User: How can a nanobody grip a site that mixes oily side chains with charged and polar ones? The target is mitochondrial Cx9C motif-containing protein 4 from Sordariomycetes.

Target: MAPEEDIQAKPPCHPRACAIQDCLTKNSYNEARCQHLIDALYDCCDAFYRKNGDDASTVSCPKPNLLRLKLSQRQKEQARRAQ

Starting nanobody: EVQLQASGGGFVQPGGSLRLSCAASGSLSSVFGVGWFRQAPGKEREFVSAIRTDSSGTSYYADSVKGRFTISRDNSKNTVYLQMNSLRAEDTATYYCAPLLYYSGFSDIEYWGQGTQVTVSS

Here is the predicted structure of the unmutated complex.
């Protein structure tokens, strides 16, 4: 689904957040099996904060500083694997 | 912001039962649910059970405990319970409860507290 549709959900990004927790609880909290859903949520949250500013909030998303840390860690991990 | 405290552990014979409690201070309305995890000496912490704290109240169980453990919630006491029946030696561990956030997995839980010890031995 497009990030714009999920940003407009109530609360914002909620469908992606629910998908993560449904996946984690069904897979005994094995994050590796759910990583693609976690990545999709972080993309939605990034778009949410870009559109609404860092003072906005949703229960579906980490605070902006933590989100940016997680996105930076993902990019470094991806760059490491590409070498 | 919610803090959770696990209690109710003890020493029990195989086949016995215990009920663990996870008391919340603060509101559970901003979290997906409450999860139980356990760690035996020399092993990694593993998921045991979870319950959603929204209106659905859906419960989840690791395969190793399905049919033996039951998770429940008492909203009037702001407490989540784990009823453990047909206990086995392999259930011996320190049990922790933690808030499950919509956006966080196992690796994002920063504070686990002291936990409560469950020992199953004859």
């Amino acid at each position: 689904m497009a990030p714009e549709e999920d940003i407009q959900a109530k609360p914002p990004c909620h469908p992606r957040a629910c998908a993560i927790q449904d996946c984690l609880t069904k897979n005994s909290y094995n994050e590796a099996r759910c990583q693609h859903l976690i990545d999709a949520l972080y993309d939605c949250c990034d778009a949410f904060y870009r559109k609404n500013g860092d003072d906005a909030s949703t229960v579906s998303c980490p605070k902006p500083n933590l989100l940016r840390l997680k996105l930076s860690q993902r990019q470094k991990e991806q760059a490491r694997r590409a070498q | 912001e919610v803090q959770l405290q696990a209690s109710g552990g003890g020493f029990v014979q195989p086949g016995g039962s215990l009920r663990l409690s996870c008391a919340a201070s603060g509101s559970l309305s901003s979290v997906f649910g409450v999860g139980w995890f356990r760690q035996a000496p020399g092993k990694e912490r593993e998921f045991v059970s979870a319950i959603r704290t929204d209106s659905s109240g859906t419960s989840y169980y690791a395969d190793s405990v399905k049919g033996r453990f039951t998770i429940s919630r008492d909203n009037s006491k702001n407490t989540v319970y784990l009823q453990m029946n047909s206990l086995r030696a392999e259930d011996t561990a320190t049990y922790y409860c933690a808030p499950l956030l919509y956006y966080s997995g196992f690796s994002d839980i920063e504070y686990w507290g002291q936990g409560t010890q469950v020992t199953v031995s004859s």

Expert: It has to cover nonpolar patches across helices and loops while giving partners to the polar groups it buries. All structures and outcomes here are computed, and none is measured. Numbering runs sequentially along each chain, without an antibody scheme.

Initially, the binder's CDR3 loop makes most contacts, while framework Phe37, Phe47 and Tyr60 meet the target between Asp22 and Tyr29. Each design is compared with the reference, the best so far.

User: What do Y102I and Y103D do in CDR3?

Expert: Binder Tyr102 rests on target His14, Ala17, Val59 and Ser60, and Tyr103 on target Ser60, Cys61 and Pro62. The design is inferior by the score and has no reliable pose. Losing both rings while adding charge probably spoils the packing.

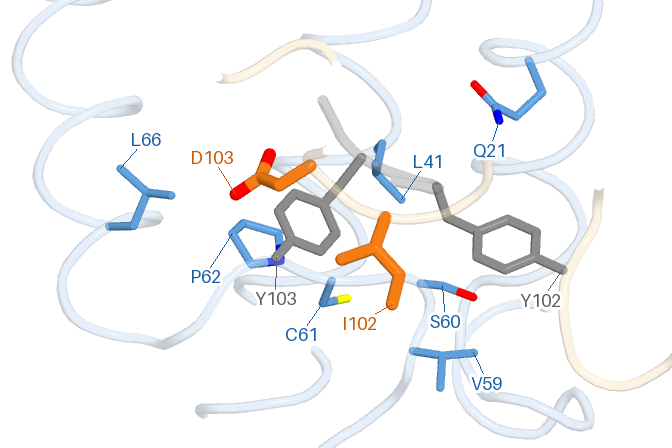
Y102I and Y103D near target Val59, Ser60 and Pro62, with old side chains gray, new ones orange and target residues blue. In every panel, a dashed line is a polar contact in that particular model; some don't hold up in repeat predictions, and the text doesn't count them.

User: And Y102I with F106L?

Expert: Besides Tyr102, this replaces binder Phe106, which lies against target Tyr29 and hydrogen-bonds through its backbone to target Glu31. Predicted binding is reduced, and the placement is uncertain. The smaller side chains may cover too little surface.

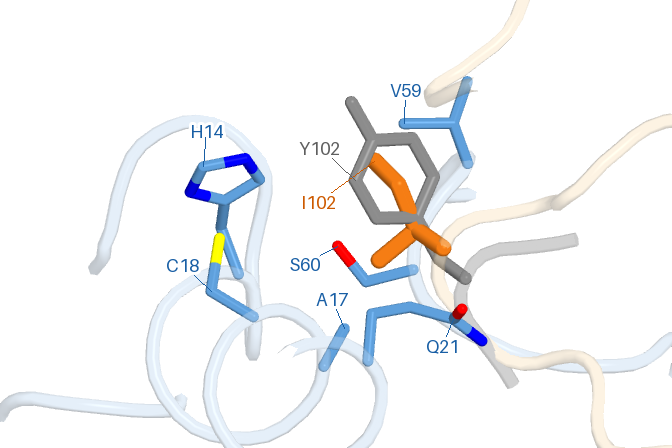
Y102I near target His14, Ala17 and Val59.

User: What about S104A and G105V?

Expert: Binder Ser104 makes a backbone hydrogen bond to target Gln21, while Gly105 skims target Leu24, Tyr29 and Glu31. This design is superior by the score and becomes the reference.

Ala104 keeps the bond, and Val105 packs against target Leu24, Glu31 and Ile38, plausibly filling space that glycine leaves empty. Binder Tyr102 adds contact with target Cys18 and a backbone bond to Gln21, and binder Tyr60 reaches target Lys26. Target Glu31 loses a hydrogen bond from binder Ser107, but also its closeness to the like-charged binder Asp108. The two edits share the credit.

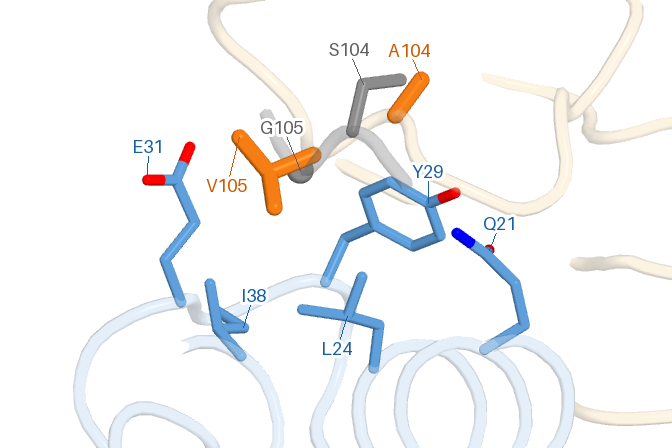
S104A and G105V near target Gln21, Leu24, Glu31 and Ile38.

User: How do S107Y and I109T fare?

Expert: Binder Ser107 only grazes target Glu31, as Ile109 does target Tyr29. Predicted binding is sharply reduced, with no dependable pose. Such light contacts don't explain the loss, though the loop's shape may be disturbed.

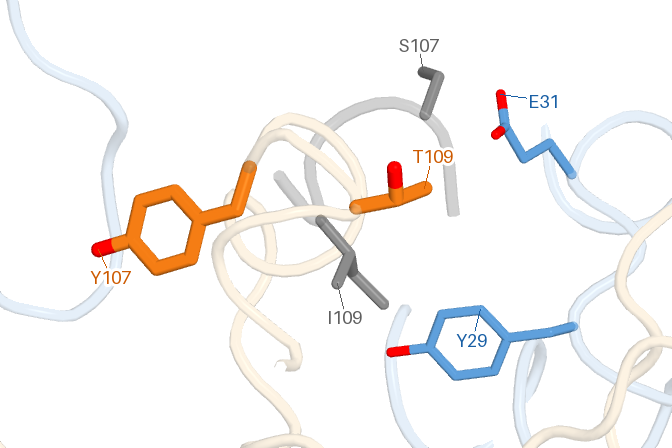
S107Y and I109T, laid onto the reference pose, near target Tyr29 and Glu31.

User: Suppose we take L101Y and V105W.

Expert: Binder Leu101 bonds to target Gln21 through its backbone, and Val105 sits on target Leu24, Glu31 and Ile38. By the score, the pair is inferior. Tyr101 loses the bond, Trp105 trades Ile38 for target Tyr29, and binder Tyr60 leaves target Lys26. The rings may be too bulky to let the loop settle.

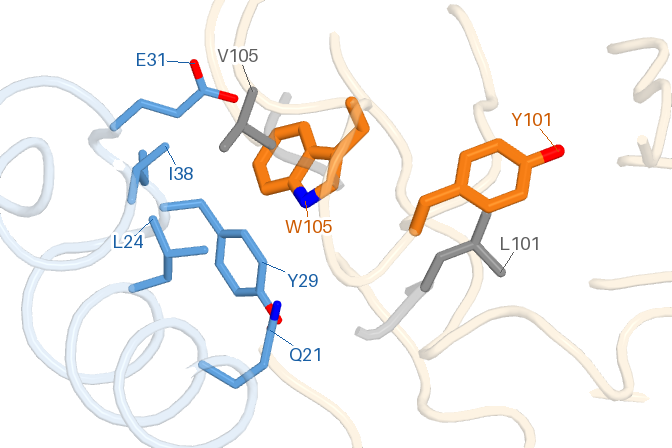
L101Y and V105W near target Gln21, Leu24, Tyr29 and Ile38.

User: What of S30D in CDR1 with R52Y in CDR2?

Expert: Binder Ser30 brushes target Val59, and Arg52 forms a salt bridge with target Asp22. The result is far inferior by the score, and its pose is unresolved. Tyrosine cannot replace that charge pairing, and aspartate may sit poorly beside valine.

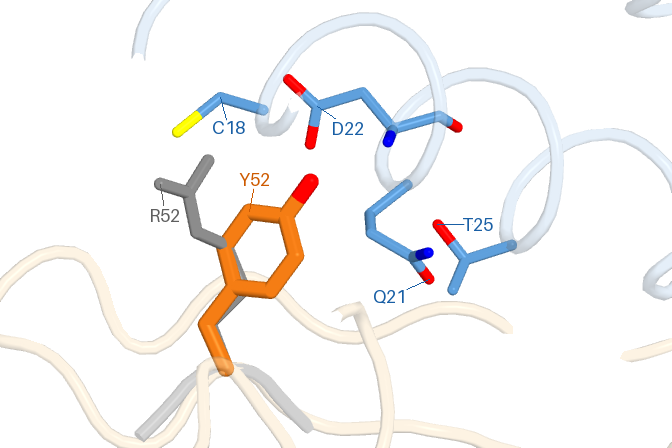
R52Y, laid onto the reference pose, near target Gln21 and Asp22.

User: And S30G alone?

Expert: Again, binder Ser30 has only a faint contact with target Val59. Predicted binding is improved, so S30G joins the reference. Gly30 touches Val59 just as lightly, leaving the gain unexplained by contacts. Glycine might allow CDR1 a more comfortable backbone shape.

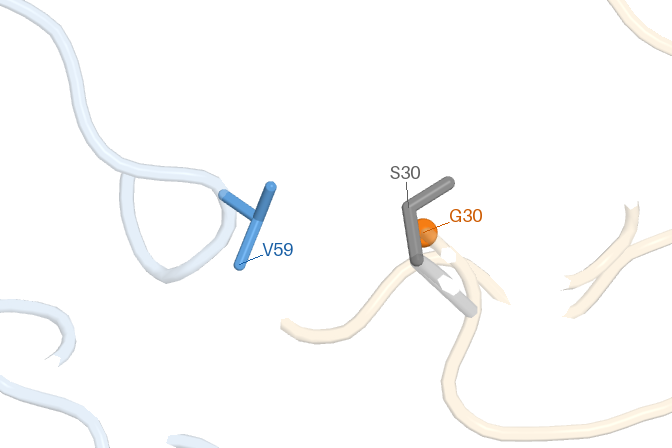
S30G beside target Val59.

User: What does L101K do?

Expert: Binder Leu101 contributes its backbone bond to target Gln21. The edit leaves predicted binding reduced. Lys101 retains the bond, so the contacts offer no clear cause.

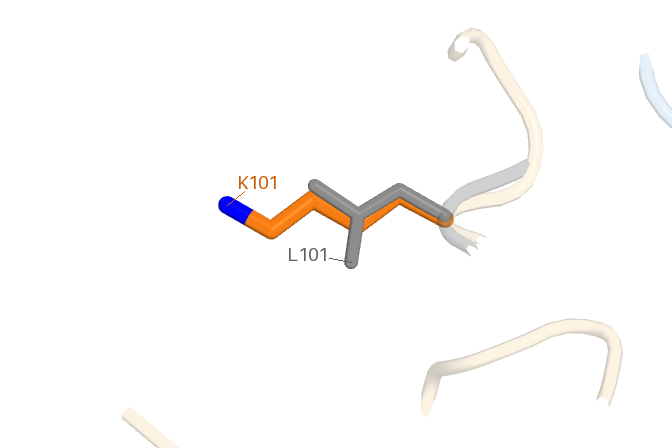
L101K, with no target residue close enough to draw.

User: How about Y103S with S107K?

Expert: Binder Tyr103 covers target Ser60, Cys61 and Pro62, while Ser107 sits at the fringe of target Glu31 and Lys70. This design is much inferior by the score, with no settled pose. Serine probably leaves the loop patch uncovered, and the new lysine could repel target Lys70.

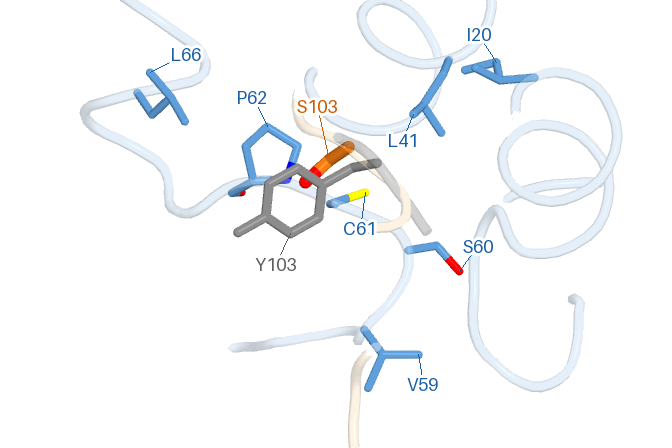
Y103S near target Ser60, Cys61 and Pro62.

User: What happens with D108S?

Expert: Binder Asp108 forms a salt bridge with target Lys70. Predicted binding is greatly reduced. Ser108 hardly reaches the lysine, and binder Tyr60 loses its hydrogen bond to target Asp22, although binder Phe106 regains a backbone bond to target Glu31. As this is a single edit, it suggests that the charge pair is an important anchor.

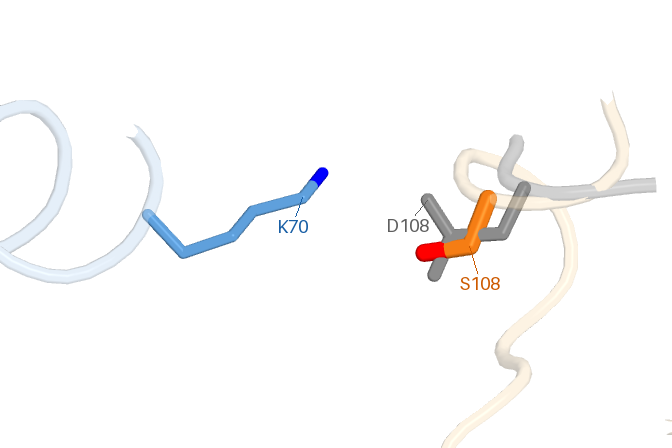
D108S beside target Lys70.

User: And L101I with F106T?

Expert: Binder Leu101 has its backbone bond to target Gln21, and Phe106 leans on target Tyr29. The combination is inferior by the score. Ile101 preserves the bond, while Thr106 hydrogen-bonds to the backbone of Tyr29. That may not repay the lost packing, though isoleucine could also be responsible.

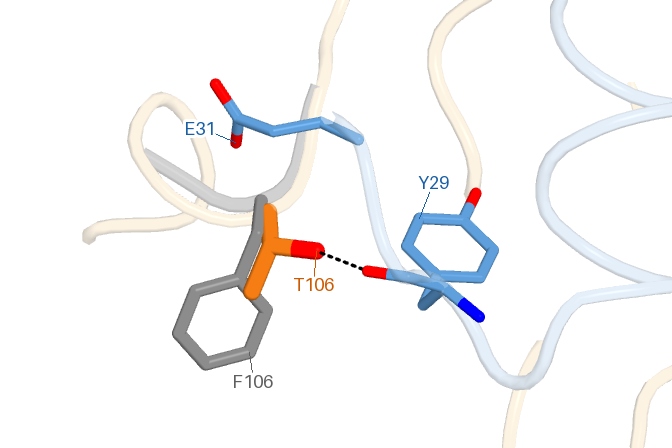
F106T near target Tyr29 and Glu31.

User: What about F32I and L100I?

Expert: Binder Phe32, in CDR1, packs against target Gln21, and Leu100 against target Tyr29. Predicted binding is heavily reduced, and no trustworthy pose emerges. Isoleucine may be a poor substitute for the flat ring over Gln21, but neither edit is isolated.

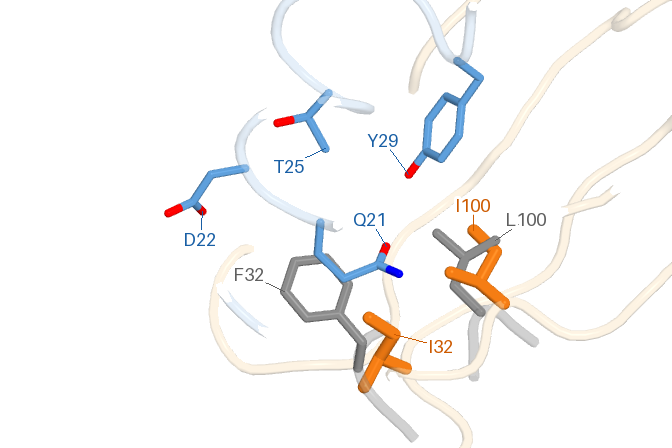
F32I and L100I near target Gln21 and Tyr29.

User: How do Y102D and Y103L compare?

Expert: Binder Tyr102 now spans target His14, Ala17, Cys18 and Val59, with a backbone bond to target Gln21. Tyr103 still covers target Ser60 to Pro62. The score marks this design as far inferior, and its placement is unclear. Burying aspartate against a largely nonpolar patch is probably costly, as is losing both rings.

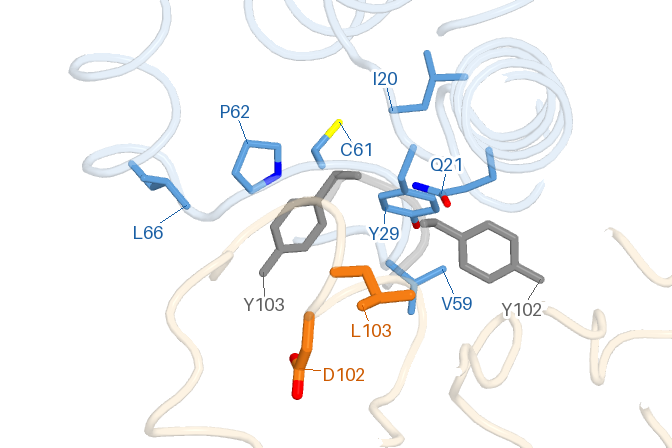
Y102D and Y103L, laid onto the reference pose, near target Gln21, Val59 and Pro62.

User: And Y103L by itself?

Expert: Only binder Tyr103, over target Ser60, Cys61 and Pro62, is replaced. Predicted binding is again strongly reduced, without a reliable pose. Being hydrophobic is apparently not enough here. Tyrosine's flat ring, a common partner for proline, or its hydroxyl probably matters.

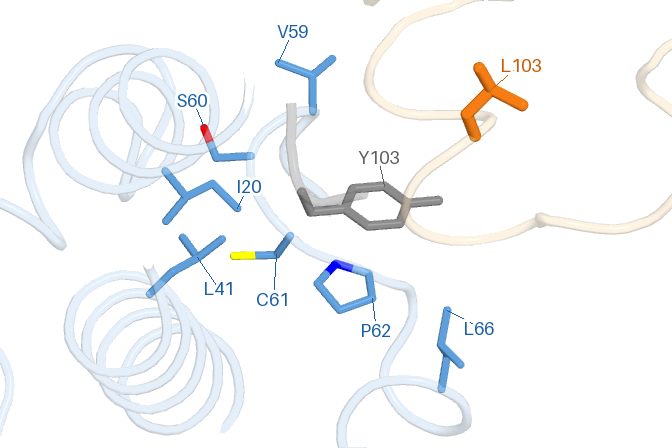
Y103L, laid onto the reference pose, near target Ser60, Cys61 and Pro62.

User: What do R52F and Y102G give?

Expert: In this reference, binder Arg52 merely grazes target Cys18, while Tyr102 bridges the target's His14 helix and Val59. They give a design far inferior by the score. Phe52 just skims target Gln21, and Gly102 makes only faint contacts. Binder Phe32 shifts from Gln21 to target His14 and Ala17, and binder Tyr103 loses target Ser60. The interface seems to rearrange around the gap left by the tyrosine.

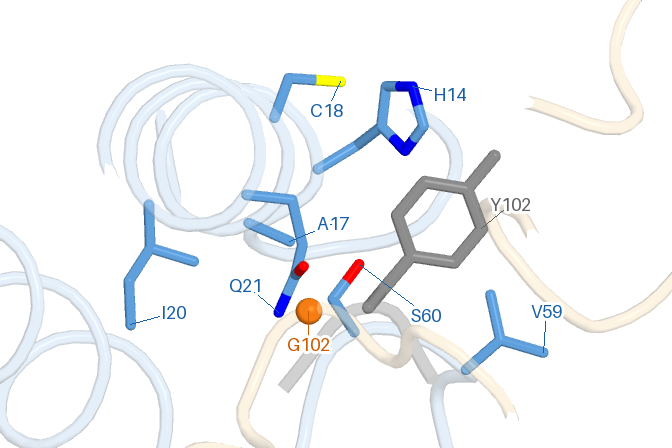
Y102G near target His14, Ala17, Gln21 and Val59.

User: Consider F32Y with V105M.

Expert: Binder Phe32 rests on target Gln21, and Val105 on target Leu24, Glu31 and Ile38. Predicted binding is reduced by a wide margin. Yet both positions keep their contacts, Tyr32 adds a hydrogen bond to target Asp22, and Met105 reaches target Ile20. Binder Phe106 and Ser107 also gain backbone bonds to Glu31. The contacts don't account for this result, though crowding or the cost of burying a hydroxyl might.

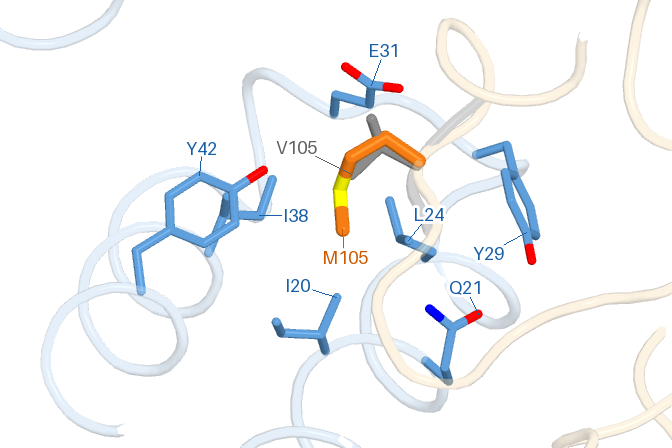
V105M near target Ile20, Leu24, Glu31 and Ile38.

User: What about L100I with F106R?

Expert: Binder Leu100 and Phe106 both pack against target Tyr29. By the score this design is superior, and both edits enter the reference.

Ile100 stays on Tyr29. Arg106 hydrogen-bonds to the backbone of target Ser28 and Tyr29, and its own backbone bonds to target Glu31, while binder Tyr60 loses target Lys26. Arginine's reach and multiple donors plausibly suit the loop's carbonyls better than short threonine does, though either edit could supply the gain. This also points to F32I as the likelier problem in the earlier pairing with L100I.

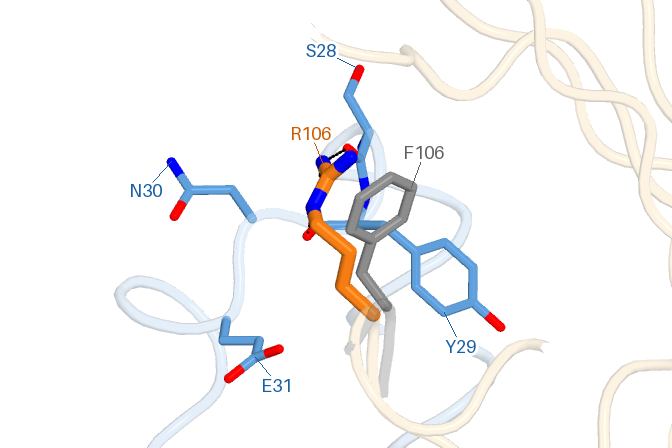
F106R near target Ser28, Tyr29 and Glu31.

User: And L28T with L101K?

Expert: Binder Leu28, in CDR1, has no lasting target contact, and Leu101 bonds through its backbone to target Gln21. Predicted binding is essentially unchanged, so the reference stays. Thr28 also lacks steady contact, Lys101 keeps the bond, and binder Tyr102 loses target Val59. The contacts don't show why L101K is tolerated in this setting.

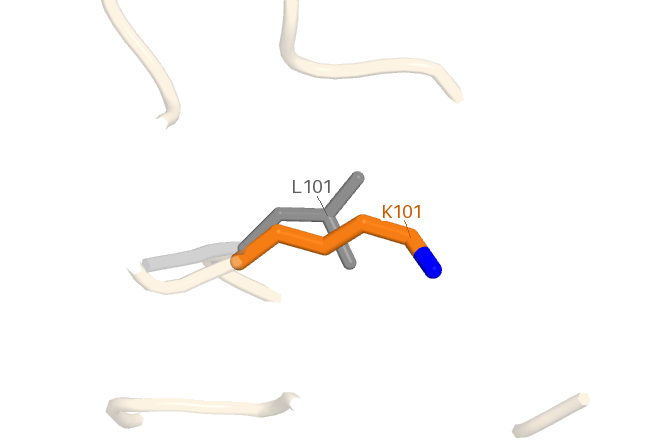
L101K, with no target residue near enough to show.

User: Which design is best overall, and what does this target want?

Expert: The best carries S30G, L100I, S104A, G105V and F106R. It is far superior to the start by the score, and its interface is predicted with confidence.

Final nanobody: EVQLQASGGGFVQPGGSLRLSCAASGSLSGVFGVGWFRQAPGKEREFVSAIRTDSSGTSYYADSVKGRFTISRDNSKNTVYLQMNSLRAEDTATYYCAPILYYAVRSDIEYWGQGTQVTVSS

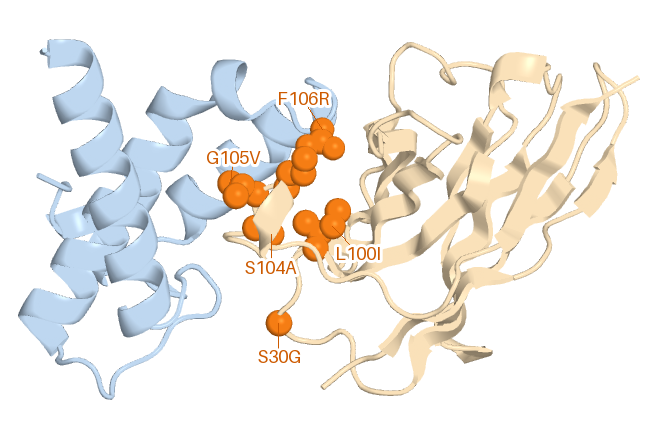
The final complex, with the target pale blue, the binder pale orange and side chains that differ from the start as orange spheres.

The predictions favor tyrosine at binder position 103, over target Ser60 to Pro62, and aspartate at 108, opposite target Lys70. Single edits support both. They also favor Gly30, for reasons the contacts leave open.

Paired edits suggest keeping binder Tyr102 across target His14, Ala17, Cys18 and Val59, and binder Phe32 on target Gln21, which also bonds to the binder's backbone at 101, 102 and 104. They favor compact nonpolar side chains at 104 and 105, with valine against target Glu31 and Ile38. At 106 they favor a long hydrogen-bond donor for the backbone of target Ser28 and Tyr29. Binder Ile100, Phe37 and Phe47 surround that tyrosine, while Phe47 and Tyr60 cover target Thr25.

The predictions argue against stripping the rings from binder positions 102 and 103, neutralizing 108 or enlarging 105 beyond valine. Extra contacts alone do not ensure better predicted binding.